# Reshaping an antibody against a phage tail tube protein

The target was a phage tail tube protein from Shewanella, or possibly one domain of it. The binder was an antibody Fv, a pair of heavy and light variable domains.

Target sequence: MKSIGEAAIRYNGKQWKTIDNGATLDPGGSERPEQKGAGRVWGFTETTVAPTIEIKIKADADVDIIDLRDIVDATIEFDGRNGQRWMLVNAWTASPPKLDGGVISLTMKAYDCVRV

Starting antibody: VH: EVQLQQSGPELVQPGASVKISCKTSGYTFEDDIMHWVKQSHGKSLEWIGGISPKKGKASYKQSFKDKATLTVDKSSSTAYMELNSLTSEDSAVYYCATTNFDYWGQGTLVTVSA VL: DILLTQSPAILSVSPGERVSFSCRASQSVTLLLHWFQQRINGSPRLLIEYASRLLSGIPSRFSGSGSGTDFTLTINSVESEDIADYYCQQTYDNRRTFGSGTKLEIK

Here is the predicted structure of the unmutated complex.
């Protein structure tokens, strides 16, 4: 019918305030081959595109850009309103976030992206 | 092959500190989070925290923020956990584990004398 | 904190029987629920990740199911080597909570 649905983005279960069309998910170049013991060392997946999310967060009093910069191991939920939902597991901030015009641009990478 | 070799058992007095090591091999140390987990005798597992060797940053379960300090030595591919101000409640086996908990150290028994 | 309640505390079954372990979360963890085995004097061993994904090298008699708040680990035909404690763990939030555990005994 209609989908105004931009993705809801949750950081460790808490929803961030994003701008419209403010999240882009790249689930990465592969599922892990065979899950050889699962959770394999990150270095072995660097020959493919790591799961990546780009998020534009409304800067307000509840958001500290330094806290965002320092994220090293987070669970990020990408909840598409059309029934598509993904989790980025063990996510970290890949480059320094940038504040411009009241919007924080944040790029995160993760060890895995799992459809849930 | 991935291996996590922990330092040996510790018998310590109340109020002291202990530093447990977890020496790794078989993967690229800098690319993985090292987790630490506590298991008191006869009880379940409790996540303490994790550290990113690449970013040099640790995160902790709130109840352990004043108890545990996580560090790494990248040149020796070794992770460390220091426990301070020990009490009998800190007597447990402590494990290190890789990012997805698929590889674990053998455990380090810490006994705090009564 | 997200609480994981495992039941029963002890399962006692005969070899060859089918056994199921229950794990209930106090709030939805989606599929981010994992199962571990721990034999006496051993380190935890990851069996199943993301509710149902069996790790390589784990016998096919093990399986997992569930999503949201209710999860089940099943051993289709129990063997003596399966004597162990079994734990569930959630990684939906940053606390990585483990359940209380279920002990499996073989008659």
């Amino acid at each position: 019918m209609k989908s105004i649905g931009e993705a809801a983005i949750r950081y460790n279960g808490k929803q961030w305030k994003t701008i419209d069309n403010g999240a882009t998910l790249d689930p990465g170049g592969s599922e892990r081959p065979e899950q050889k013991g699962a959770g394999r060392v990150w270095g072995f997946t660097e020959t493919t595109v790591a799961p990546t999310i780009e998020i534009k967060i409304k800067a307000d009093a509840d958001v500290d850009i330094i806290d965002l910069r320092d994220i090293v191991d987070a669970t990020i939920e990408f909840d598409g309103r059309n029934g598509q939902r993904w989790m980025l597991v063990n996510a970290w901030t890949a480059s320094p976030p940038k504040l411009d015009g009241g919007v924080i641009s944040l790029t995160m990478k993760a060890y895995d992206c799992v459809r849930v | 092959e991935v291996q996590l070799q922990q330092s040996g058992p510790e018998l310590v007095q109340p109020g002291a500190s202990v530093k447990i090591s977890c020496k790794t091999s078989g993967y690229t140390f800098e690319d993985d989070i090292m987790h630490w987990v506590k298991q008191s005798h006869g009880k379940s597992l409790e996540w303490i925290g994790g550290i990113s060797p690449k970013k040099g940053k640790a995160s902790y379960k709130q109840s352990f923020k004043d108890k545990a300090t996580l560090t790494v030595d990248k040149s020796s591919s070794t992770a460390y956990m220091e426990l301070n101000s020990l009490t009998s409640e800190d007597s447990a086996v402590y494990y290190c584990a890789t990012t997805n908990f698929d590889y674990w150290g053998q455990g380090t028994l810490v006994t705090v004398s009564a | 904190d997200i609480l994981l309640t495992q039941s029963p505390a002890i399962l006692s079954v005969s070899p060859g029987e089918r056994v199921s372990f229950s794990c209930r979360a106090s709030q939805s963890v989606t599929l981010l629920l994992h199962w571990f085995q721990q034999r006496i004097n051993g380190s935890p061993r990851l069996l199943i990740e993301y509710a149902s994904r069996l790790l390589s090298g784990i016998p096919s008699r093990f399986s997992g199911s569930g999503s949201g708040t209710d999860f089940t680990l099943t051993i289709n035909s129990v063997e003596s080597e399966d004597i162990a404690d079994y734990y569930c763990q959630q990684t939906y939030d940053n606390r990585r909570t483990f359940g209380s555990g279920t002990k499996l005994e073989i008659k």

The site combined strands carrying target Glu77, Met87, Trp92 and Tyr111, a helical stretch with Arg69 and Asp70, and loops bearing Val72, Asp73 and Asn90. Residues are numbered sequentially along each chain, without a standard antibody scheme.

All structures and binding effects here were computed, and experiments might tell a different story. A script chose the substitutions, building each mutant on the best design so far, the incumbent.

## 1. Heavy I33L

The model suggested that heavy I33L, in CDR-H1, raised affinity for the target. Both isoleucine and leucine rested against target Asp73, while heavy Asn100 gained a contact with target Arg40. Leucine branches farther from the backbone, which may have let the neighboring loops settle differently, though the contacts offered no firm explanation. The mutant became the incumbent.

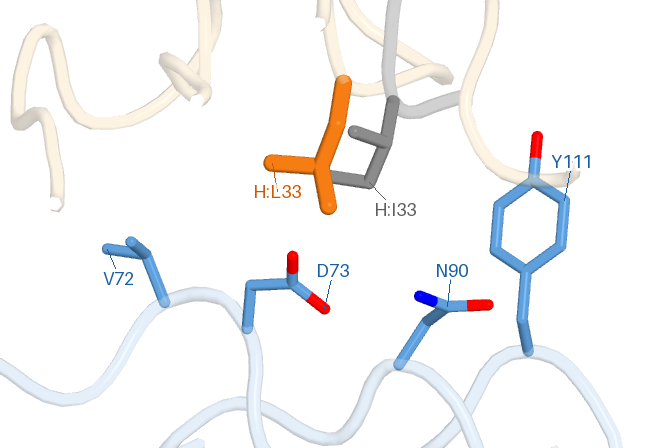
Heavy I33L, with the old side chain in gray, the new one in orange, and target Val72, Asp73, Asn90 and Tyr111 in blue. Throughout, dashed lines are the polar contacts of just the one model drawn; the text counts only contacts that most of the models share.

## 2. Heavy S52L

For heavy S52L, in CDR-H2, the computed verdict was stabilizing for binding. Serine had touched only target Val72, whereas leucine reached Trp92 as well, plausibly covering a hydrophobic patch that a small polar side chain left open.

Heavy Lys54 also met target Trp92, heavy Lys55 gained a hydrogen bond to the backbone of target Arg69, and light Tyr50 reached target Asp112. Heavy Lys57 lost its salt bridge to target Asp70. S52L was carried forward.

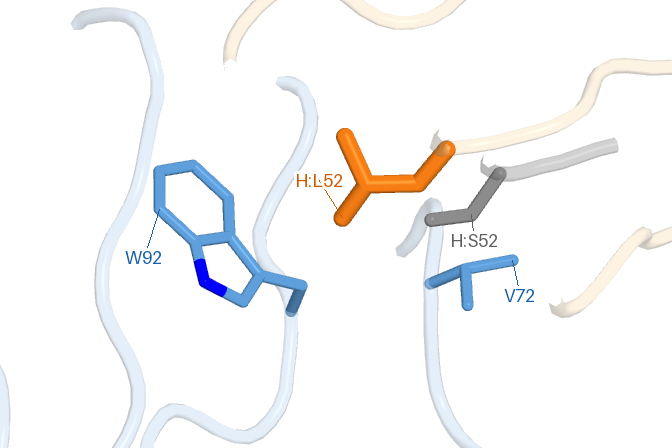
Heavy S52L beside target Val72 and Trp92.

## 3. Heavy D31E and L33I

Between the incumbent and the mutant with heavy D31E and L33I, neither was predicted to bind better. Heavy Asp31 had leaned on target Trp42, while Glu31 made a backbone hydrogen bond to target Tyr111. The restored Ile33 touched target Asn90 and Tyr111 as well as Asp73.

The bridge from heavy Lys57 to target Asp70 returned, and light Tyr50 left target Asp112. The two substitutions may have offset each other, but their effects could not be separated. The incumbent stayed.

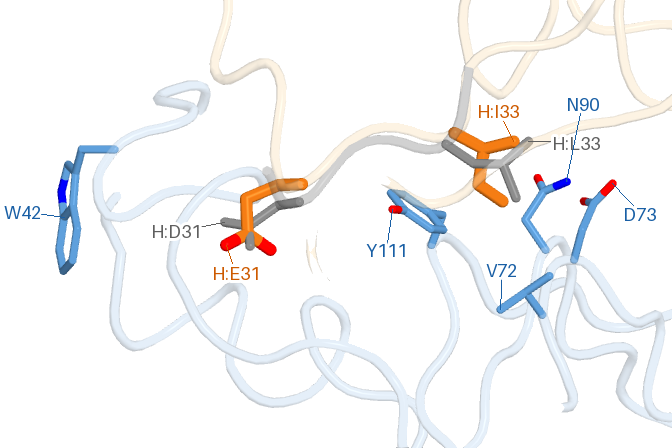
Heavy L33I and D31E with target Trp42, Val72, Asp73, Asn90 and Tyr111.

## 4. Heavy A58F

With heavy A58F, the modelled grip on the target loosened. Like alanine, phenylalanine only grazed target Val72. Light Leu32 picked up target Val89, but heavy Lys54 lost target Trp92, and heavy Lys55 lost both target Val72 and its bond to the Arg69 backbone. The bulky ring probably disturbed CDR-H2 without finding a surface of its own, and it was dropped.

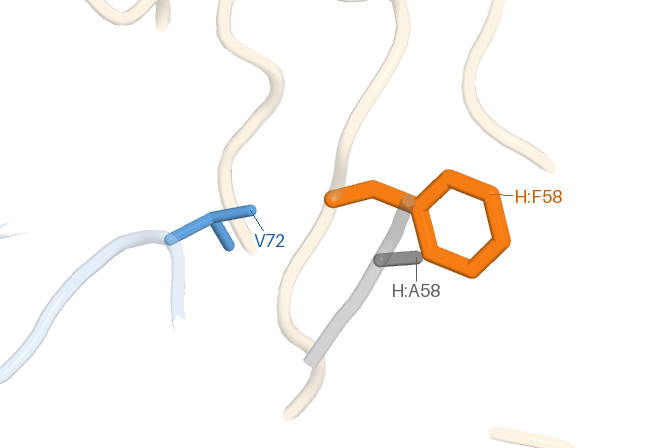
Heavy A58F near target Val72.

## 5. Heavy T99I and light L32V

The model suggested that heavy T99I together with light L32V left affinity far lower. Heavy Thr99, in CDR-H3, had sat against target Asn90 and Tyr111, and light Leu32, in CDR-L1, against target Met87. The mutant could not be placed reliably on the target, so its contacts were unknown. Losing threonine's hydroxyl, shortening the leucine, or both could have been responsible. Neither change was kept.

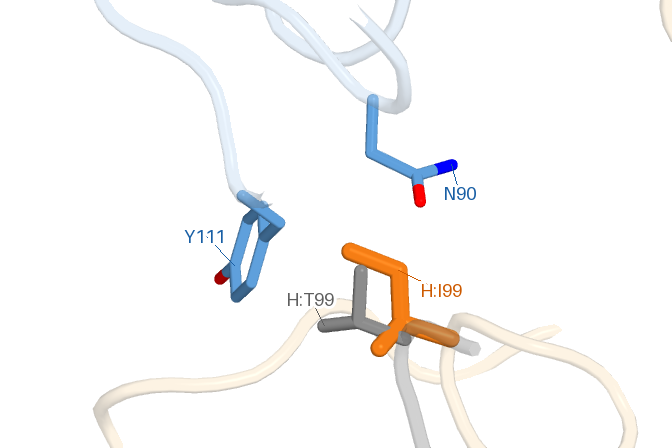
Heavy T99I with target Asn90 and Tyr111.

## 6. Light R96T

Light R96T, in CDR-L3, was predicted to be strongly destabilizing for binding. Arginine had formed a salt bridge with target Asp73, and with threonine no trustworthy binding arrangement emerged. Threonine is short and uncharged, so it probably left the target's carboxylate without a partner. The incumbent kept its arginine.

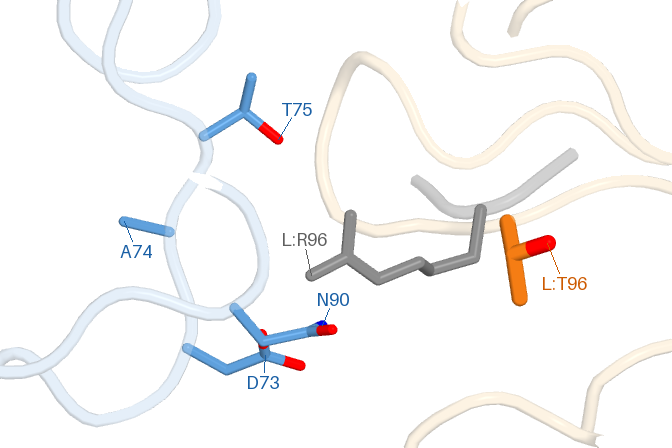
Light R96T with target Asp73, Ala74, Thr75 and Asn90.

## 7. Heavy L52N

Of the incumbent and the heavy L52N mutant, the incumbent was the better predicted binder. Asparagine kept target Val72 but lost Trp92. Heavy Lys54 also left that tryptophan, and heavy Lys55 left the valine. Asparagine is close to leucine in size, yet it shared serine's shortcoming, which suggested that this patch favored a hydrophobic side chain. Leucine stayed.

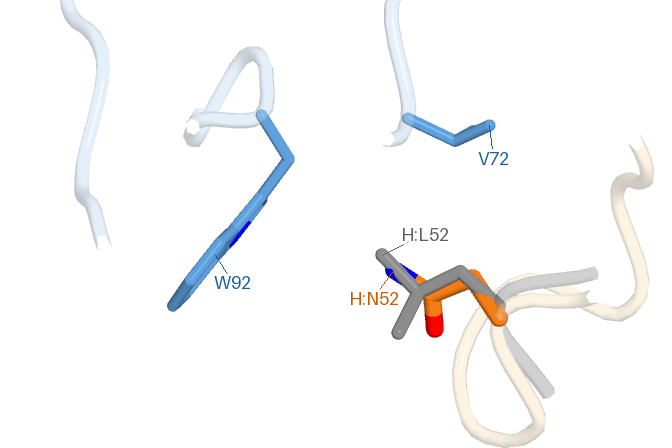
Heavy L52N beside target Val72 and Trp92.

## 8. Heavy D102V

With heavy D102V, in CDR-H3, the computed grip neither tightened nor loosened. Aspartate had made no lasting contact, while valine nestled against target Ala38 and Gly39. Light Tyr50 lost target Asp112. Those small loop residues may have offered too little surface to matter, and the substitution was not adopted.

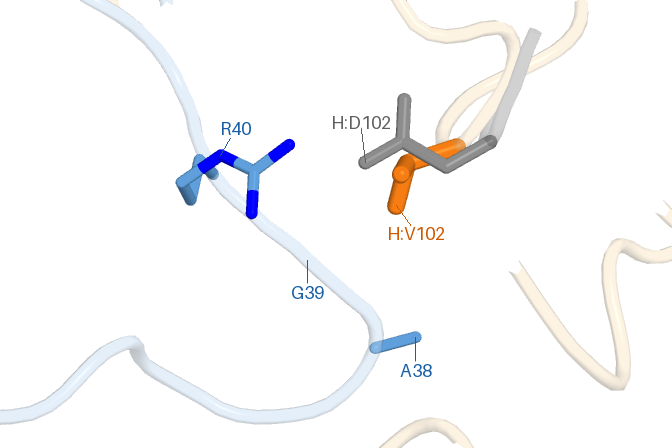
Heavy D102V near target Ala38, Gly39 and Arg40.

## 9. Heavy T99D and light Y92I

The model suggested that heavy T99D with light Y92I reduced affinity sharply, and it found no dependable way to dock the mutant. Light Tyr92, in CDR-L3, had lain against target Gly13 and Met87 and hydrogen-bonded to Glu77. Isoleucine has neither the ring nor the hydroxyl for that job. Aspartate at heavy 99, meanwhile, introduced a charge where threonine had met target Asn90 and Tyr111. Either change could have done the damage, and both were discarded.

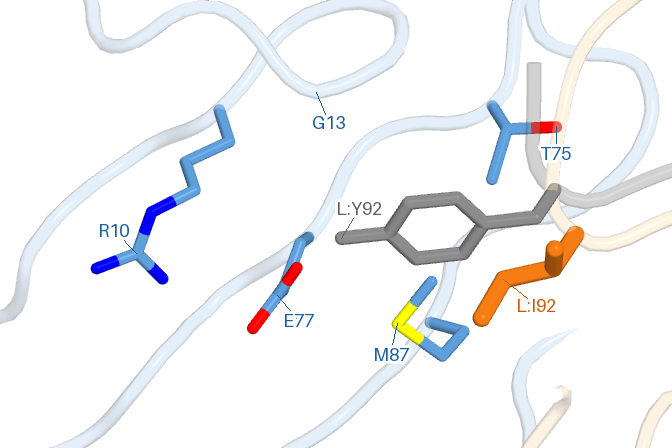
Light Y92I with target Arg10, Gly13, Thr75, Glu77 and Met87.

## 10. Heavy T28W

For heavy T28W, in CDR-H1, the predicted effect on binding was neutral. Threonine had brushed target Trp42, and tryptophan merely brushed Val41. Light Glu49 gained a salt bridge to target Lys36, while light Tyr50 and Arg53 both lost target Asp112. The position seemed too peripheral for a large ring to pay off, so the incumbent stood.

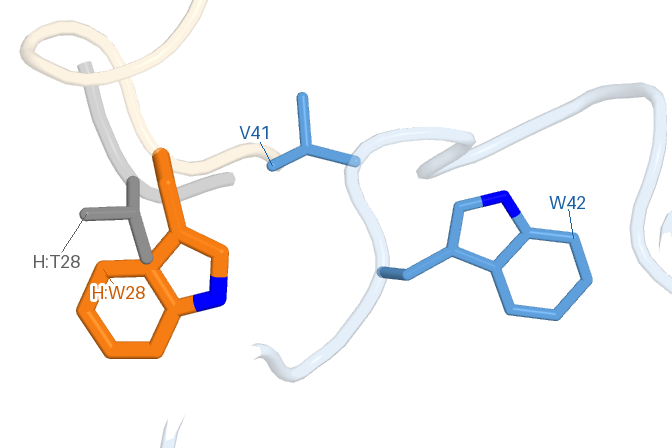
Heavy T28W near target Val41 and Trp42.

## 11. Heavy K57E

Between the incumbent and the heavy K57E mutant, the prediction favored neither. Both side chains lay against target Asp70 and Val72. Lysine sat near the positive target Arg69, and glutamate near the negative Asp70, so reversing the charge apparently traded one repulsion for another. Light Tyr50 again lost target Asp112. Lysine was retained.

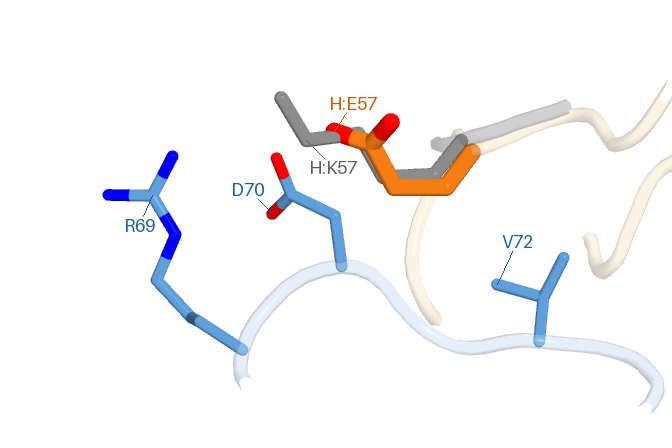
Heavy K57E with target Arg69, Asp70 and Val72.

## 12. Heavy D31Y

With heavy D31Y, the predicted hold on the target weakened. Tyrosine contacted target Phe44 in place of Trp42. Heavy Lys57 regained its bridge to target Asp70, but heavy Lys54 lost target Trp92 and light Tyr50 lost target Asp112. Pairing two aromatic rings can look attractive, but here it may have shifted the antibody away from more useful contacts. Aspartate stayed.

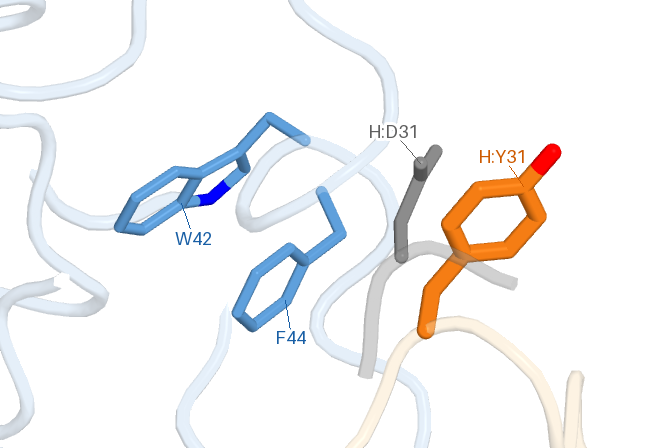
Heavy D31Y with target Trp42 and Phe44.

## 13. Light S56G

The model suggested that light S56G, in CDR-L2, left affinity about where it was. Neither serine nor glycine engaged the target consistently. Light Tyr50 and Arg53 lost their contacts with target Asp112, as they had with heavy T28W, hinting that these were dispensable. The incumbent was unchanged.

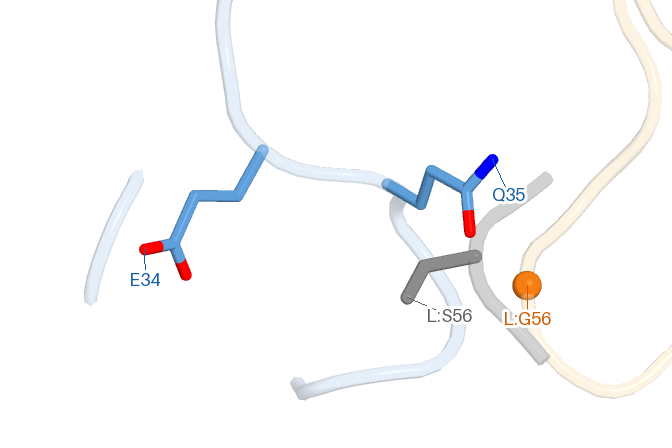
Light S56G with target Glu34 and Gln35.

## 14. Heavy K55W

Heavy K55W was computed to destabilize binding. Lysine had hydrogen-bonded to the backbones of target Arg69 and Thr93 while lying across Val72. Tryptophan gave up all of this for contact with target Trp92, which heavy Lys54 lost.

Heavy Lys57 bridged to target Asp70 and light Leu32 reached target Val89, but these gains did not compensate. A flexible chain ending in an amine probably suited the backbone carbonyls better than a rigid ring did, and lysine was kept.

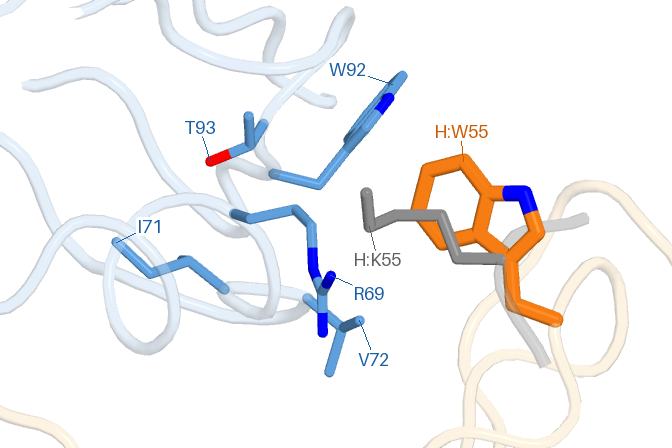
Heavy K55W with target Arg69, Ile71, Val72, Trp92 and Thr93.

## 15. Light L32N

Of the incumbent and the light L32N mutant, the incumbent was predicted to bind far better. Leucine had rested on target Met87, and with asparagine the model could not settle on a convincing complex. A polar amide was likely a poor partner for methionine's nonpolar side chain. This showed that the position was sensitive by itself, though it did not establish what valine had done in mutant 5. Leucine remained.

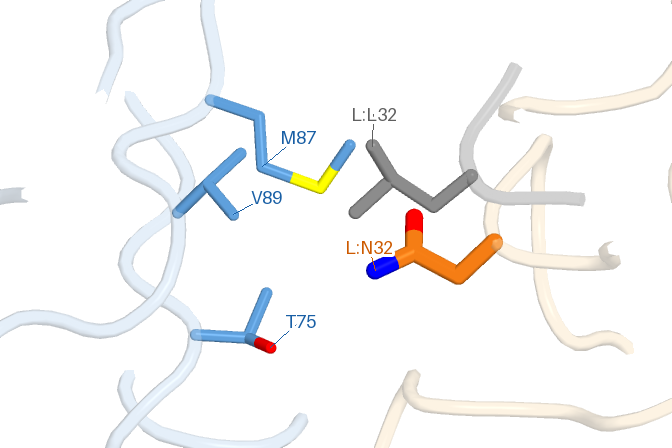
Light L32N with target Thr75, Met87 and Val89.

## 16. Heavy M34V and light R96K

With heavy M34V and light R96K together, the modelled grip tightened. Neither methionine nor valine at heavy 34 made steady contact with the target. Light Lys96 preserved the salt bridge to target Asp73, consistent with a need for positive charge there.

Heavy Leu33 gained target Asn90, and light Arg53 lost its bridge to target Asp112. Valine may have adjusted the neighboring leucine, or lysine may have fitted better, but neither substitution was tried alone. Both were carried forward.

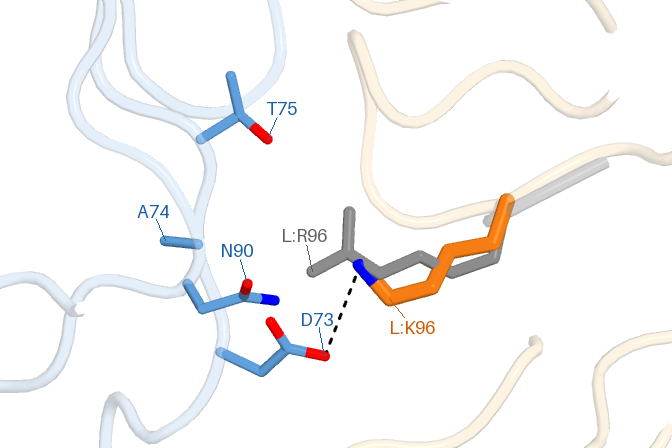
Light R96K with target Asp73, Ala74, Thr75 and Asn90.

## The resulting antibody

Mutant 16 was the best design overall, carrying heavy I33L, M34V and S52L plus light R96K. It was predicted to bind far better than the starting antibody, with a confidently modelled interface.

Final antibody: VH: EVQLQQSGPELVQPGASVKISCKTSGYTFEDDLVHWVKQSHGKSLEWIGGILPKKGKASYKQSFKDKATLTVDKSSSTAYMELNSLTSEDSAVYYCATTNFDYWGQGTLVTVSA VL: DILLTQSPAILSVSPGERVSFSCRASQSVTLLLHWFQQRINGSPRLLIEYASRLLSGIPSRFSGSGSGTDFTLTINSVESEDIADYYCQQTYDNRKTFGSGTKLEIK

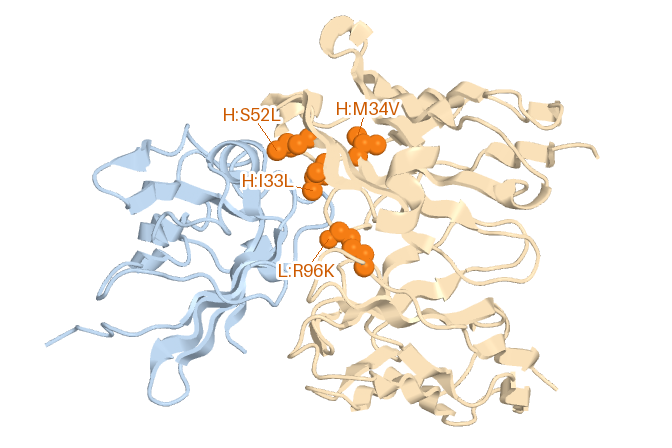
The whole final complex, with the target in pale blue, the antibody in pale orange, and side chains that differ from the start as orange spheres.

## What this target wants

The predictions favored a positive side chain at light 96, facing target Asp73, and hydrophobic leucines at light 32, against target Met87, and heavy 52, against target Val72 and Trp92. Polar, uncharged replacements lowered predicted binding at all three, most severely in the light chain.

They also favored lysine at heavy 55 for bonding to the target backbone, and leucine at heavy 33 beside target Asp73, although its edge over isoleucine was clear only in the starting antibody. Contact between heavy Lys54 and target Trp92 looked worth protecting, since every mutant seen to lose it fared worse. Heavy Thr99 and light Tyr92 were prudent to keep, but the evidence came only from double substitutions.

The predictions argued against large aromatic rings at heavy 31, 55 and 58, and showed no gain from the changes tried at heavy 28, 57 and 102 or light 56. Overall, they favored modest aliphatic side chains on the target's hydrophobic patches, with the charge pairing at target Asp73 left intact.